Student: The target is a DinB-like domain-containing protein from Cytophagales.

Target sequence: MMLANLIDELGEVFEGEPWYGVSVLDSLNQLPPEVLNYKPYAAGHSVAFLLKHMLSWRIFVLEKLKENEAYAIELNSSADWDKELVIGDEEEWQQLVEAFKHSQQELISLLGKKREEYLERQVPGKAYNYGYLLRGILYHDIYHLGQIRLTWKMAEQELAGRS

Starting minibinder sequence: GDDDDDRDELLREAMRIMSRLMRSHRDGSDDIFDAFLEAADFFDDAFAAFFNDDDPAVGELVNDPLFAPLVAAFAALVDDFFRRRRRRR

Folding the sequences together gives this model.
């Protein structure tokens, strides 16, 4: 995938009109407060939990784009999945949403300064290149937005008394 | 084992899971949530292994040309399921 196309897809997924549904931003702007902490099953993922996880891996990508070799997220740690996260009020939710939006602005800015061959550069401390990492984060966002919307639908059905 | 064989096995598993989800959605099956959760469990594990560089076969899977369509299909099926609001008997 060429870099320019990848940048366009990252923008489309975040704030455009993707063919498979709605953008991340449109979904985040429409989420009602009462569903943010709902967990669809005992070990399930709330919307807030999913967004924080997405942000954590976007931050990983940003740190690698800044050539931070030492930056790592330990699998299944709280840095990967902040399982104790509970959004207590609207301000906390908006802080998370703004952090996510900032991550997008920074991601597009950093990528816009790169040449095409940057995609073949090995990510510091990993066996894959930046082309693989960036496609990975693109697909990761698409997938987890799907999980957010699924969790949202399940929360609506629970609140409506449907089981 | 052989990374190509392992990647092919993972891809076949992903396709089996997505086929179940597509059928359950199309048929209005009462197991639709279980099918979504099976897909979610598979993709959660795949991305975890991918980012952590834990399994070369998963790296090959995520970069396989068929992976992106599977992820997009998951998102599209959720979107279609999400938009089912009303009244449908």
């Amino acid at each position: 995938m060429m870099l320019a196309n990848l940048i366009d897809e990252l923008g489309e997924v975040f704030e455009g009109e993707p063919w498979y549904g709605v953008s991340v931003l449109d979904s985040l702007n429409q989420l009602p407060p009462e569903v943010l902490n709902y967990k669809p099953y005992a070990a399930g993922h709330s919307v807030a939990f999913l967004l924080k996880h997405m942000l954590s891996w976007r931050i990983f990508v940003l740190e690698k784009l800044k050539e931070n070799e030492a930056y790592a997220i330990e699998l299944n740690s709280s840095a990967d999945w902040d399982k104790e996260l509970v959004i207590g009020d609207e301000e906390e939710w908006q802080q998370l949403v703004e952090a996510f939006k900032h991550s997008q602005q920074e991601l597009i800015s950093l990528l816009g300064k790169k040449r095409e061959e940057y995609l073949e550069r090995q990510v510091p401390g990993k066996a894959y290149n930046y082309g693989y990492l960036l496609r990975g984060i693109l697909y990761h966002d698409i997938y987890h937005l799907g999980q957010i919307r699924l969790t949202w639908k399940m929360a609506e059905q629970e609140l409506a008394g449907r089981s | 084992g052989d990374d190509d064989d392992d990647r092919d096995e993972l891809l076949r598993e992903a396709m089996r899971i997505m086929s179940r989800l597509m059928r359950s959605h199309r048929d209005g099956s009462d197991d639709i949530f279980d099918a979504f959760l099976e897909a979610a469990d598979f993709f959660d594990d795949a991305f975890a292994a991918f980012f952590n560089d834990d399994d070369p076969a998963v790296g090959e899977l995520v970069n396989d040309p068929l992976f992106a369509p599977l992820v997009a299909a998951f998102a599209a099926l959720v979107d279609d399921f999400f938009r089912r609001r009303r009244r449908r008997r």

All structures and outcomes here are computed predictions that have not been checked by measurement.

The binder's Val71, in helix 4, rests against target Tyr139, Ile142 and Tyr143. Does V71R improve the predicted affinity?

Tutor: No, predicted affinity drops sharply, and the binder can no longer be placed reliably on the target. A long, charged arginine probably cannot fit where valine meets these largely nonpolar side chains. The starting design remains the running best.

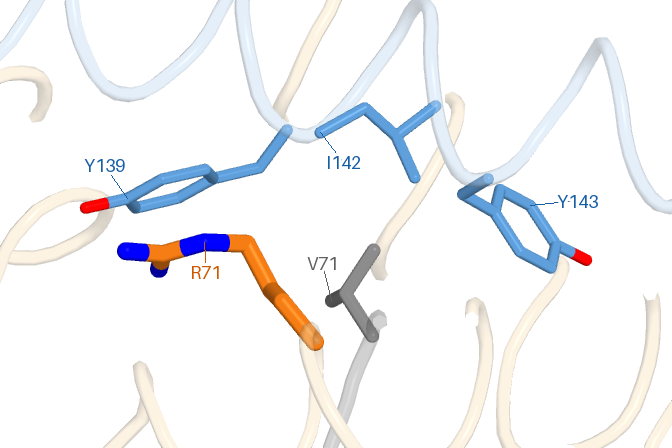
V71R laid onto the earlier design's pose, with the old side chain gray, the new one orange, and target Tyr139, Ile142 and Tyr143 blue. Throughout, dashed lines are the polar contacts of just the one model drawn; only those that persist from model to model count as bonds in the text.

Student: Binder Ala75, a turn further along, touches target Tyr20. Does A75V weaken or strengthen the modelled grip?

Tutor: Neither, the modelled grip is essentially unchanged. Valine keeps target Tyr20 and adds Ile142 and Gly146, but binder Val71, Val78 and Asp79 lose some packing. The gains and losses may cancel, and alanine stays.

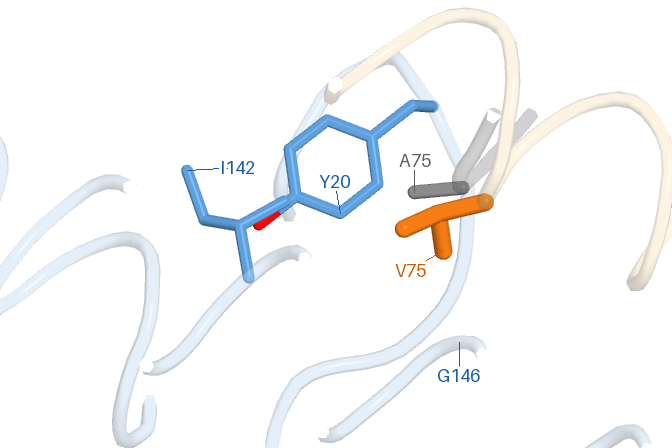
A75V with target Tyr20, Ile142 and Gly146.

Student: Binder Ala48, in helix 2, only grazes target Leu75. Is A48V likely to harm binding?

Tutor: Yes, it is predicted to be harmful, so alanine stays. Valine still only grazes that leucine, and distant binder Arg84 loses a backbone hydrogen bond to target Lys153. The local contacts don't explain the drop, though valine's branched side chain generally suits a helix less well than alanine.

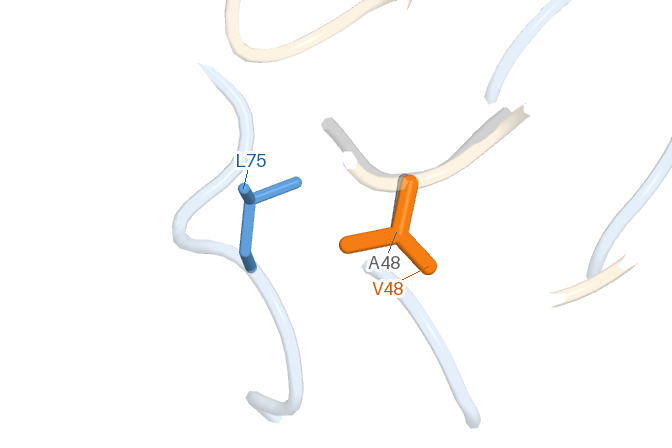
A48V with target Leu75.

Student: Binder Ala40, also in helix 2, hydrogen-bonds through its backbone to target Tyr143. Is the A40V variant expected to lose or gain affinity relative to the running best?

Tutor: It gains predicted affinity and becomes the running best. Valine keeps the backbone bond and now presses against target Gln147. Its extra methyl groups probably fill spare room at the interface.

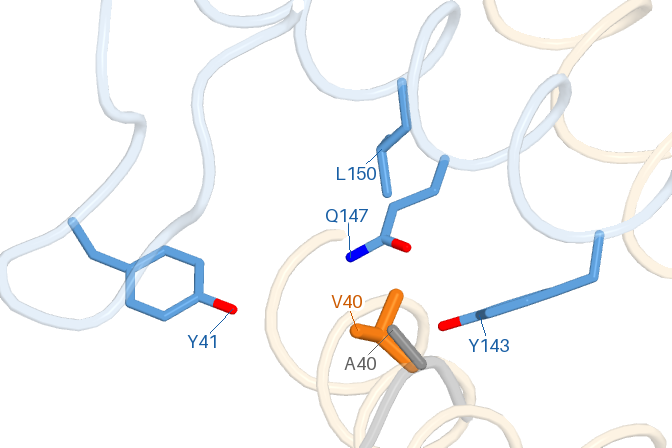
A40V with target Tyr41, Tyr143, Gln147 and Leu150.

Student: Binder Leu37, a turn earlier, lies against Tyr41 in a target loop. Could L37K cost the binder some of its predicted grip?

Tutor: No, the predicted grip stays about as before. Lysine meets the same tyrosine, plausibly using its hydrocarbon stem in place of leucine. Backbone hydrogen bonds appear elsewhere without a clear benefit, and the mutation is not kept.

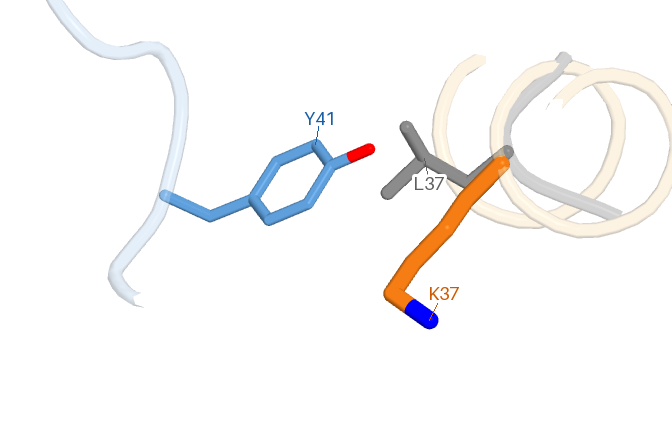
L37K with target Tyr41.

Student: Binder Phe67, in helix 4, sits against target Tyr139. For predicted binding, is the F67Q variant an upgrade or a downgrade?

Tutor: A large predicted downgrade. Glutamine finds no lasting contact with the target, and new contacts from binder Asn63 to target Tyr132 and Arg135 do not compensate. A flexible polar side chain probably cannot replace the broad nonpolar face that phenylalanine offers the tyrosine. Phenylalanine stays.

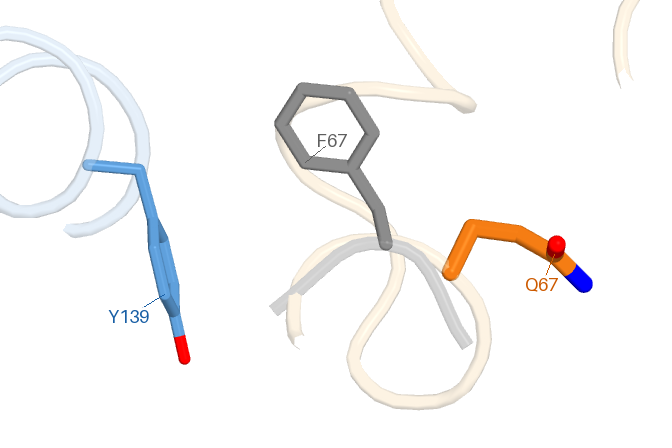
F67Q with target Tyr139.

Student: Binder Gly59, in helix 3, just brushes target Tyr132. Does G59I improve the computed affinity?

Tutor: Yes, computed affinity improves. Isoleucine settles against target Tyr128 and Tyr132, probably covering aromatic surface that glycine cannot reach. Binder Phe51 also gains a backbone hydrogen bond to target Lys126, while binder Asp53 trades packing with target Tyr128 for that lysine. G59I joins A40V in the running best.

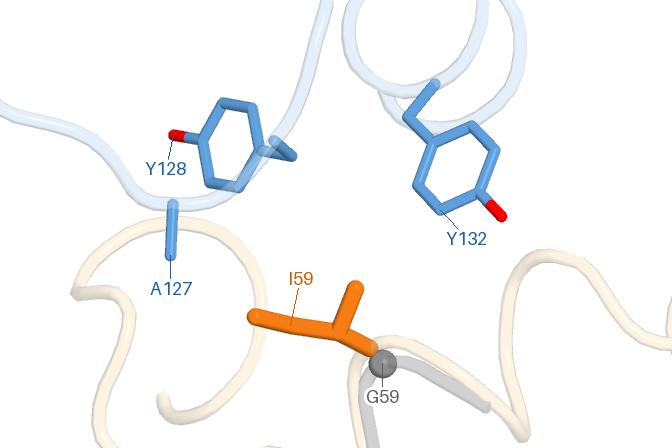
G59I with target Ala127, Tyr128 and Tyr132.

Student: Binder Asn52, at the end of helix 2, contacts target Leu75. Does N52F weaken or strengthen the expected grip?

Tutor: Neither, the expected grip hardly changes. Phenylalanine spreads across target Trp57, Ile73, Glu74, Leu75 and Asp80, so the contacts alone would suggest a gain. Perhaps covering acidic groups with a nonpolar ring offsets the added packing. Asparagine stays.

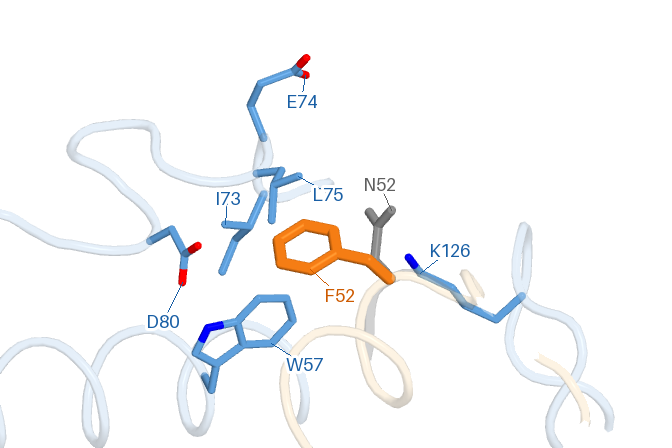
N52F with target Trp57, Ile73, Glu74, Leu75, Asp80 and Lys126.

Student: Binder Val71 still nestles among target Tyr139, Ile142 and Tyr143. Is V71A likely to harm binding?

Tutor: Yes, the prediction is weaker binding. Alanine only skims target Tyr139 and Ile142 and no longer reaches Tyr143. Together with the arginine variant, this suggests a site that needs enough nonpolar bulk to fill it but tolerates a long, charged chain poorly. Valine stays.

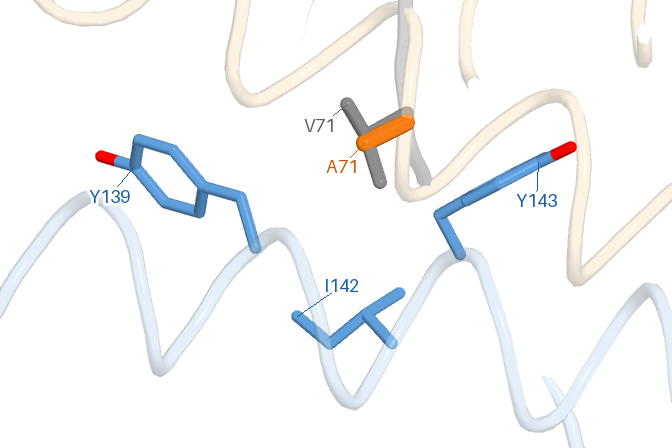
V71A with target Tyr139, Ile142 and Tyr143.

Student: Binder Asp8, in helix 1, has no stable contact with the target. Does the D8E variant lose or gain predicted affinity?

Tutor: Neither gain nor loss is predicted. Glutamate keeps the charge and likewise stays off the target, which probably explains why it matters little despite some contact changes elsewhere. It is not carried forward.

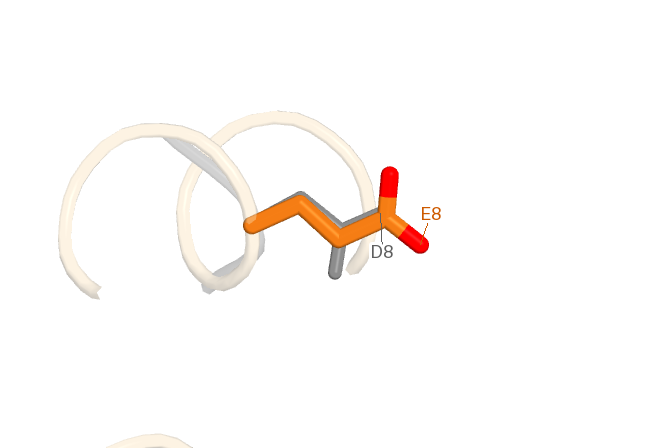
D8E, with no target residue close enough to be drawn.

Student: Binder Arg26, in the same helix, also lacks a regular partner on the target. Could R26E loosen the modelled grip?

Tutor: No, the modelled grip holds about level. Glutamate finds no partner either, so the reversed charge is probably too far from the target to matter. Binder Asn63 gains a hydrogen bond to target Arg135, but the running best is unchanged.

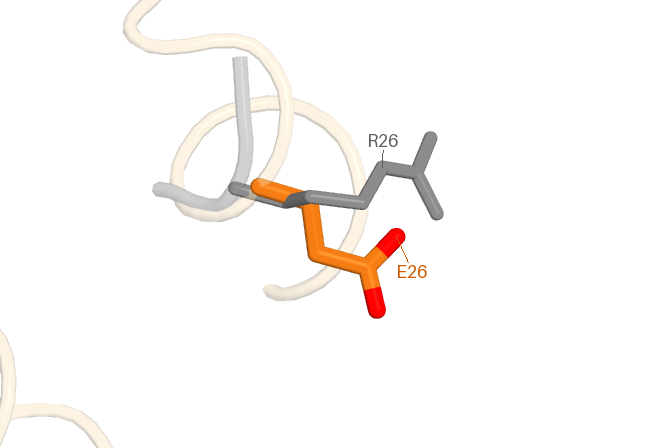
R26E, with no target residue near enough to show.

Student: Binder Glu60, in helix 3, does not consistently touch the target. For computed binding, is E60Q an upgrade or a downgrade?

Tutor: Neither; it is computed to be a sideways move. Glutamine removes the charge and also makes no persistent contact. Although it adjoins binder Ile59, this position seems to contribute little, and glutamate stays.

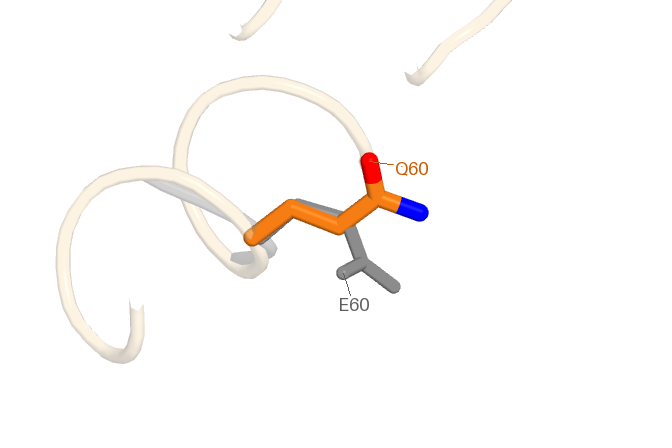
E60Q, with no target residue close enough to appear.

Student: Binder Ala35, in helix 2, has no settled contact with the target. Does A35L improve the predicted affinity?

Tutor: No, predicted affinity is steady. Leucine does not engage the target either, and contacts gained elsewhere bring no clear advantage. Added nonpolar bulk presumably does little without a target surface to cover. Alanine stays.

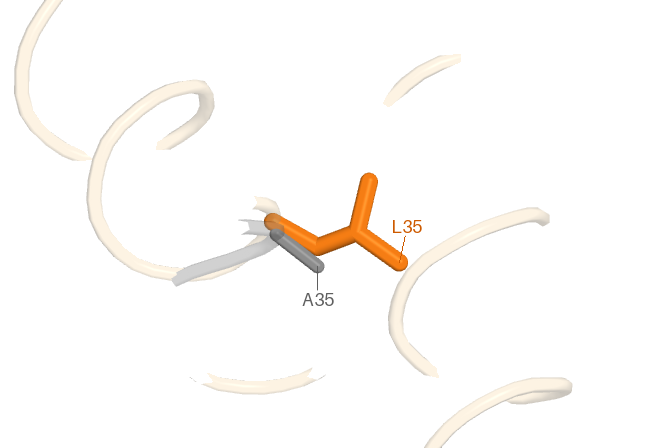
A35L, with no target residue near enough to be drawn.

Student: Back at binder Asn52, which leans on target Leu75, does N52G weaken or strengthen the modelled grip?

Tutor: Neither, the modelled grip is much the same. Glycine makes only glancing contact with target Leu75 and Lys126. Since both a large ring and no side chain perform about like asparagine, packing here seems to count for little. The mutation is not kept.

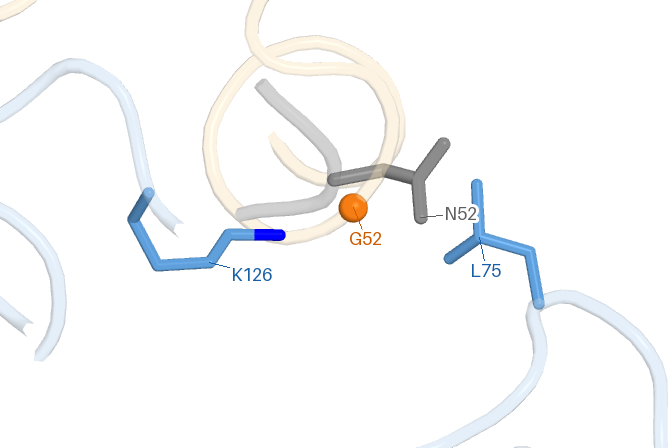
N52G with target Leu75 and Lys126.

Student: Binder Phe82, late in helix 4, lies against target Arg149, Trp152 and Lys153, and its backbone hydrogen-bonds to that lysine. Is F82L likely to harm binding?

Tutor: No, it is predicted to be neutral. Leucine meets the same residues, though the hydrogen bond disappears. A sizeable nonpolar side chain appears sufficient here, even without a ring. The running best keeps phenylalanine.

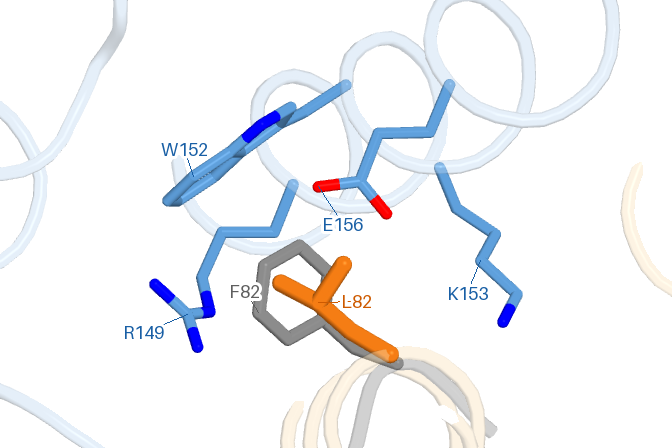
F82L with target Arg149, Trp152, Lys153 and Glu156.

Student: Binder Asp79, in helix 4, touches target Gly21 and forms a salt bridge with target Arg149. Does the D79M variant lose or gain computed affinity?

Tutor: Neither, computed affinity is about equal. Methionine gives up the salt bridge and stretches along target Tyr20, Gly21, Val22, Leu145 and Arg149, while binder Phe81 loses its packing with target Leu150 and Lys153. The new contacts may roughly repay those losses. Aspartate stays.

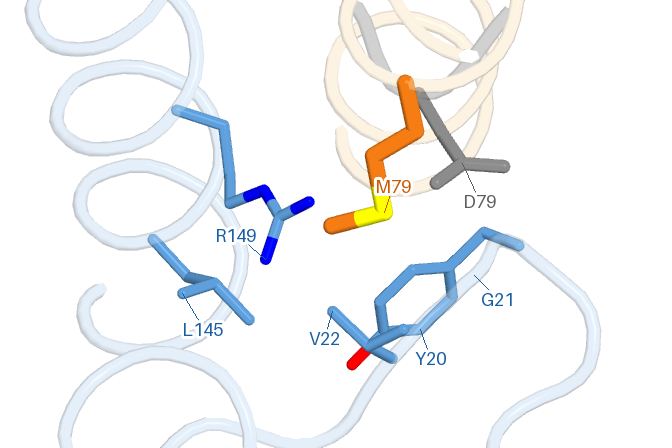
D79M with target Tyr20, Gly21, Val22, Leu145 and Arg149.

Student: Binder Asp44, in helix 2, both touches and hydrogen-bonds to target Tyr143. Could D44V cost the binder some of its predicted grip?

Tutor: Yes, the predicted grip loosens greatly. Valine still touches the tyrosine, but its side chain cannot hydrogen-bond. The binder shifts, its Asn52 losing contact with target Leu75 and its Asp53 losing packing with target Lys126 and Ala127. The hydrogen bond probably helps hold helix 2 in position, and aspartate stays.

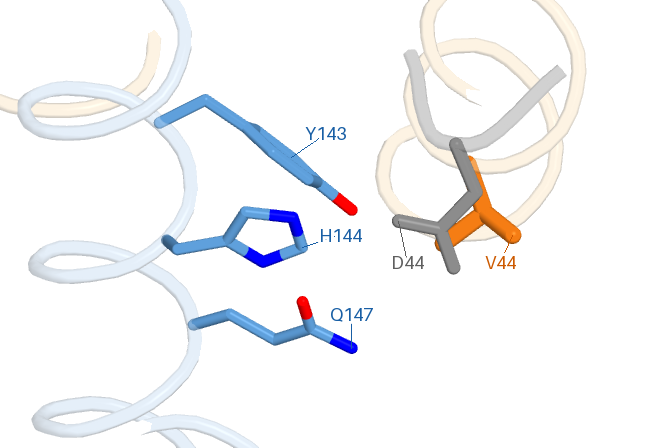
D44V with target Tyr143, His144 and Gln147.

Student: Which design is best overall?

Tutor: The one carrying A40V and G59I. It is predicted to bind far better than the starting design, and its interface is modelled with confidence.

Final sequence: GDDDDDRDELLREAMRIMSRLMRSHRDGSDDIFDAFLEAVDFFDDAFAAFFNDDDPAVIELVNDPLFAPLVAAFAALVDDFFRRRRRRR

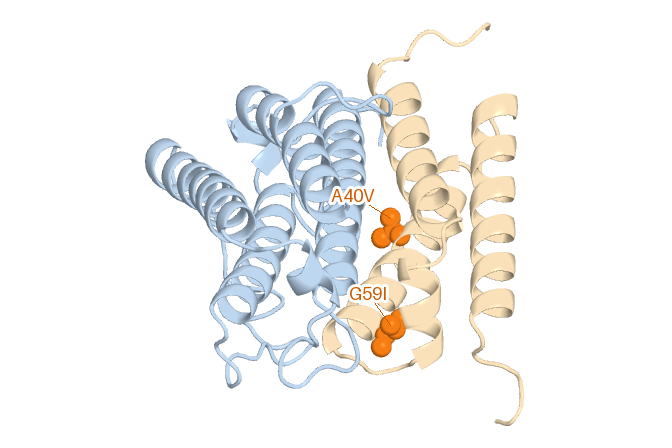
The final complex, with the target pale blue, the binder pale orange, and the side chains changed by A40V and G59I as orange spheres.

Student: What does this target want from a binder?

Tutor: The predictions favor nonpolar packing against its tyrosine-rich surface, together with a well-placed polar anchor. On the binder, that means phenylalanine at 67 against target Tyr139, a medium-sized nonpolar residue such as valine at 71, and aspartate at 44 to hydrogen-bond with target Tyr143. They also favor filling spare room with branched nonpolar side chains: valine at 40 against target Gln147, and isoleucine at 59 against target Tyr128 and Tyr132. Binder Phe47, Phe51, Phe74 and Val78 also line the modelled interface, though no variant tests them.

Binder positions 37, 52, 75, 79 and 82 tolerate the replacements tried, and the mutations away from the interface change little. The predictions argue against arginine or alanine at 71, trading the ring at 67 for a polar chain, removing the hydrogen bond at 44, and valine at 48. Touching more of the target does not by itself raise predicted affinity, so weigh each new contact against what it displaces.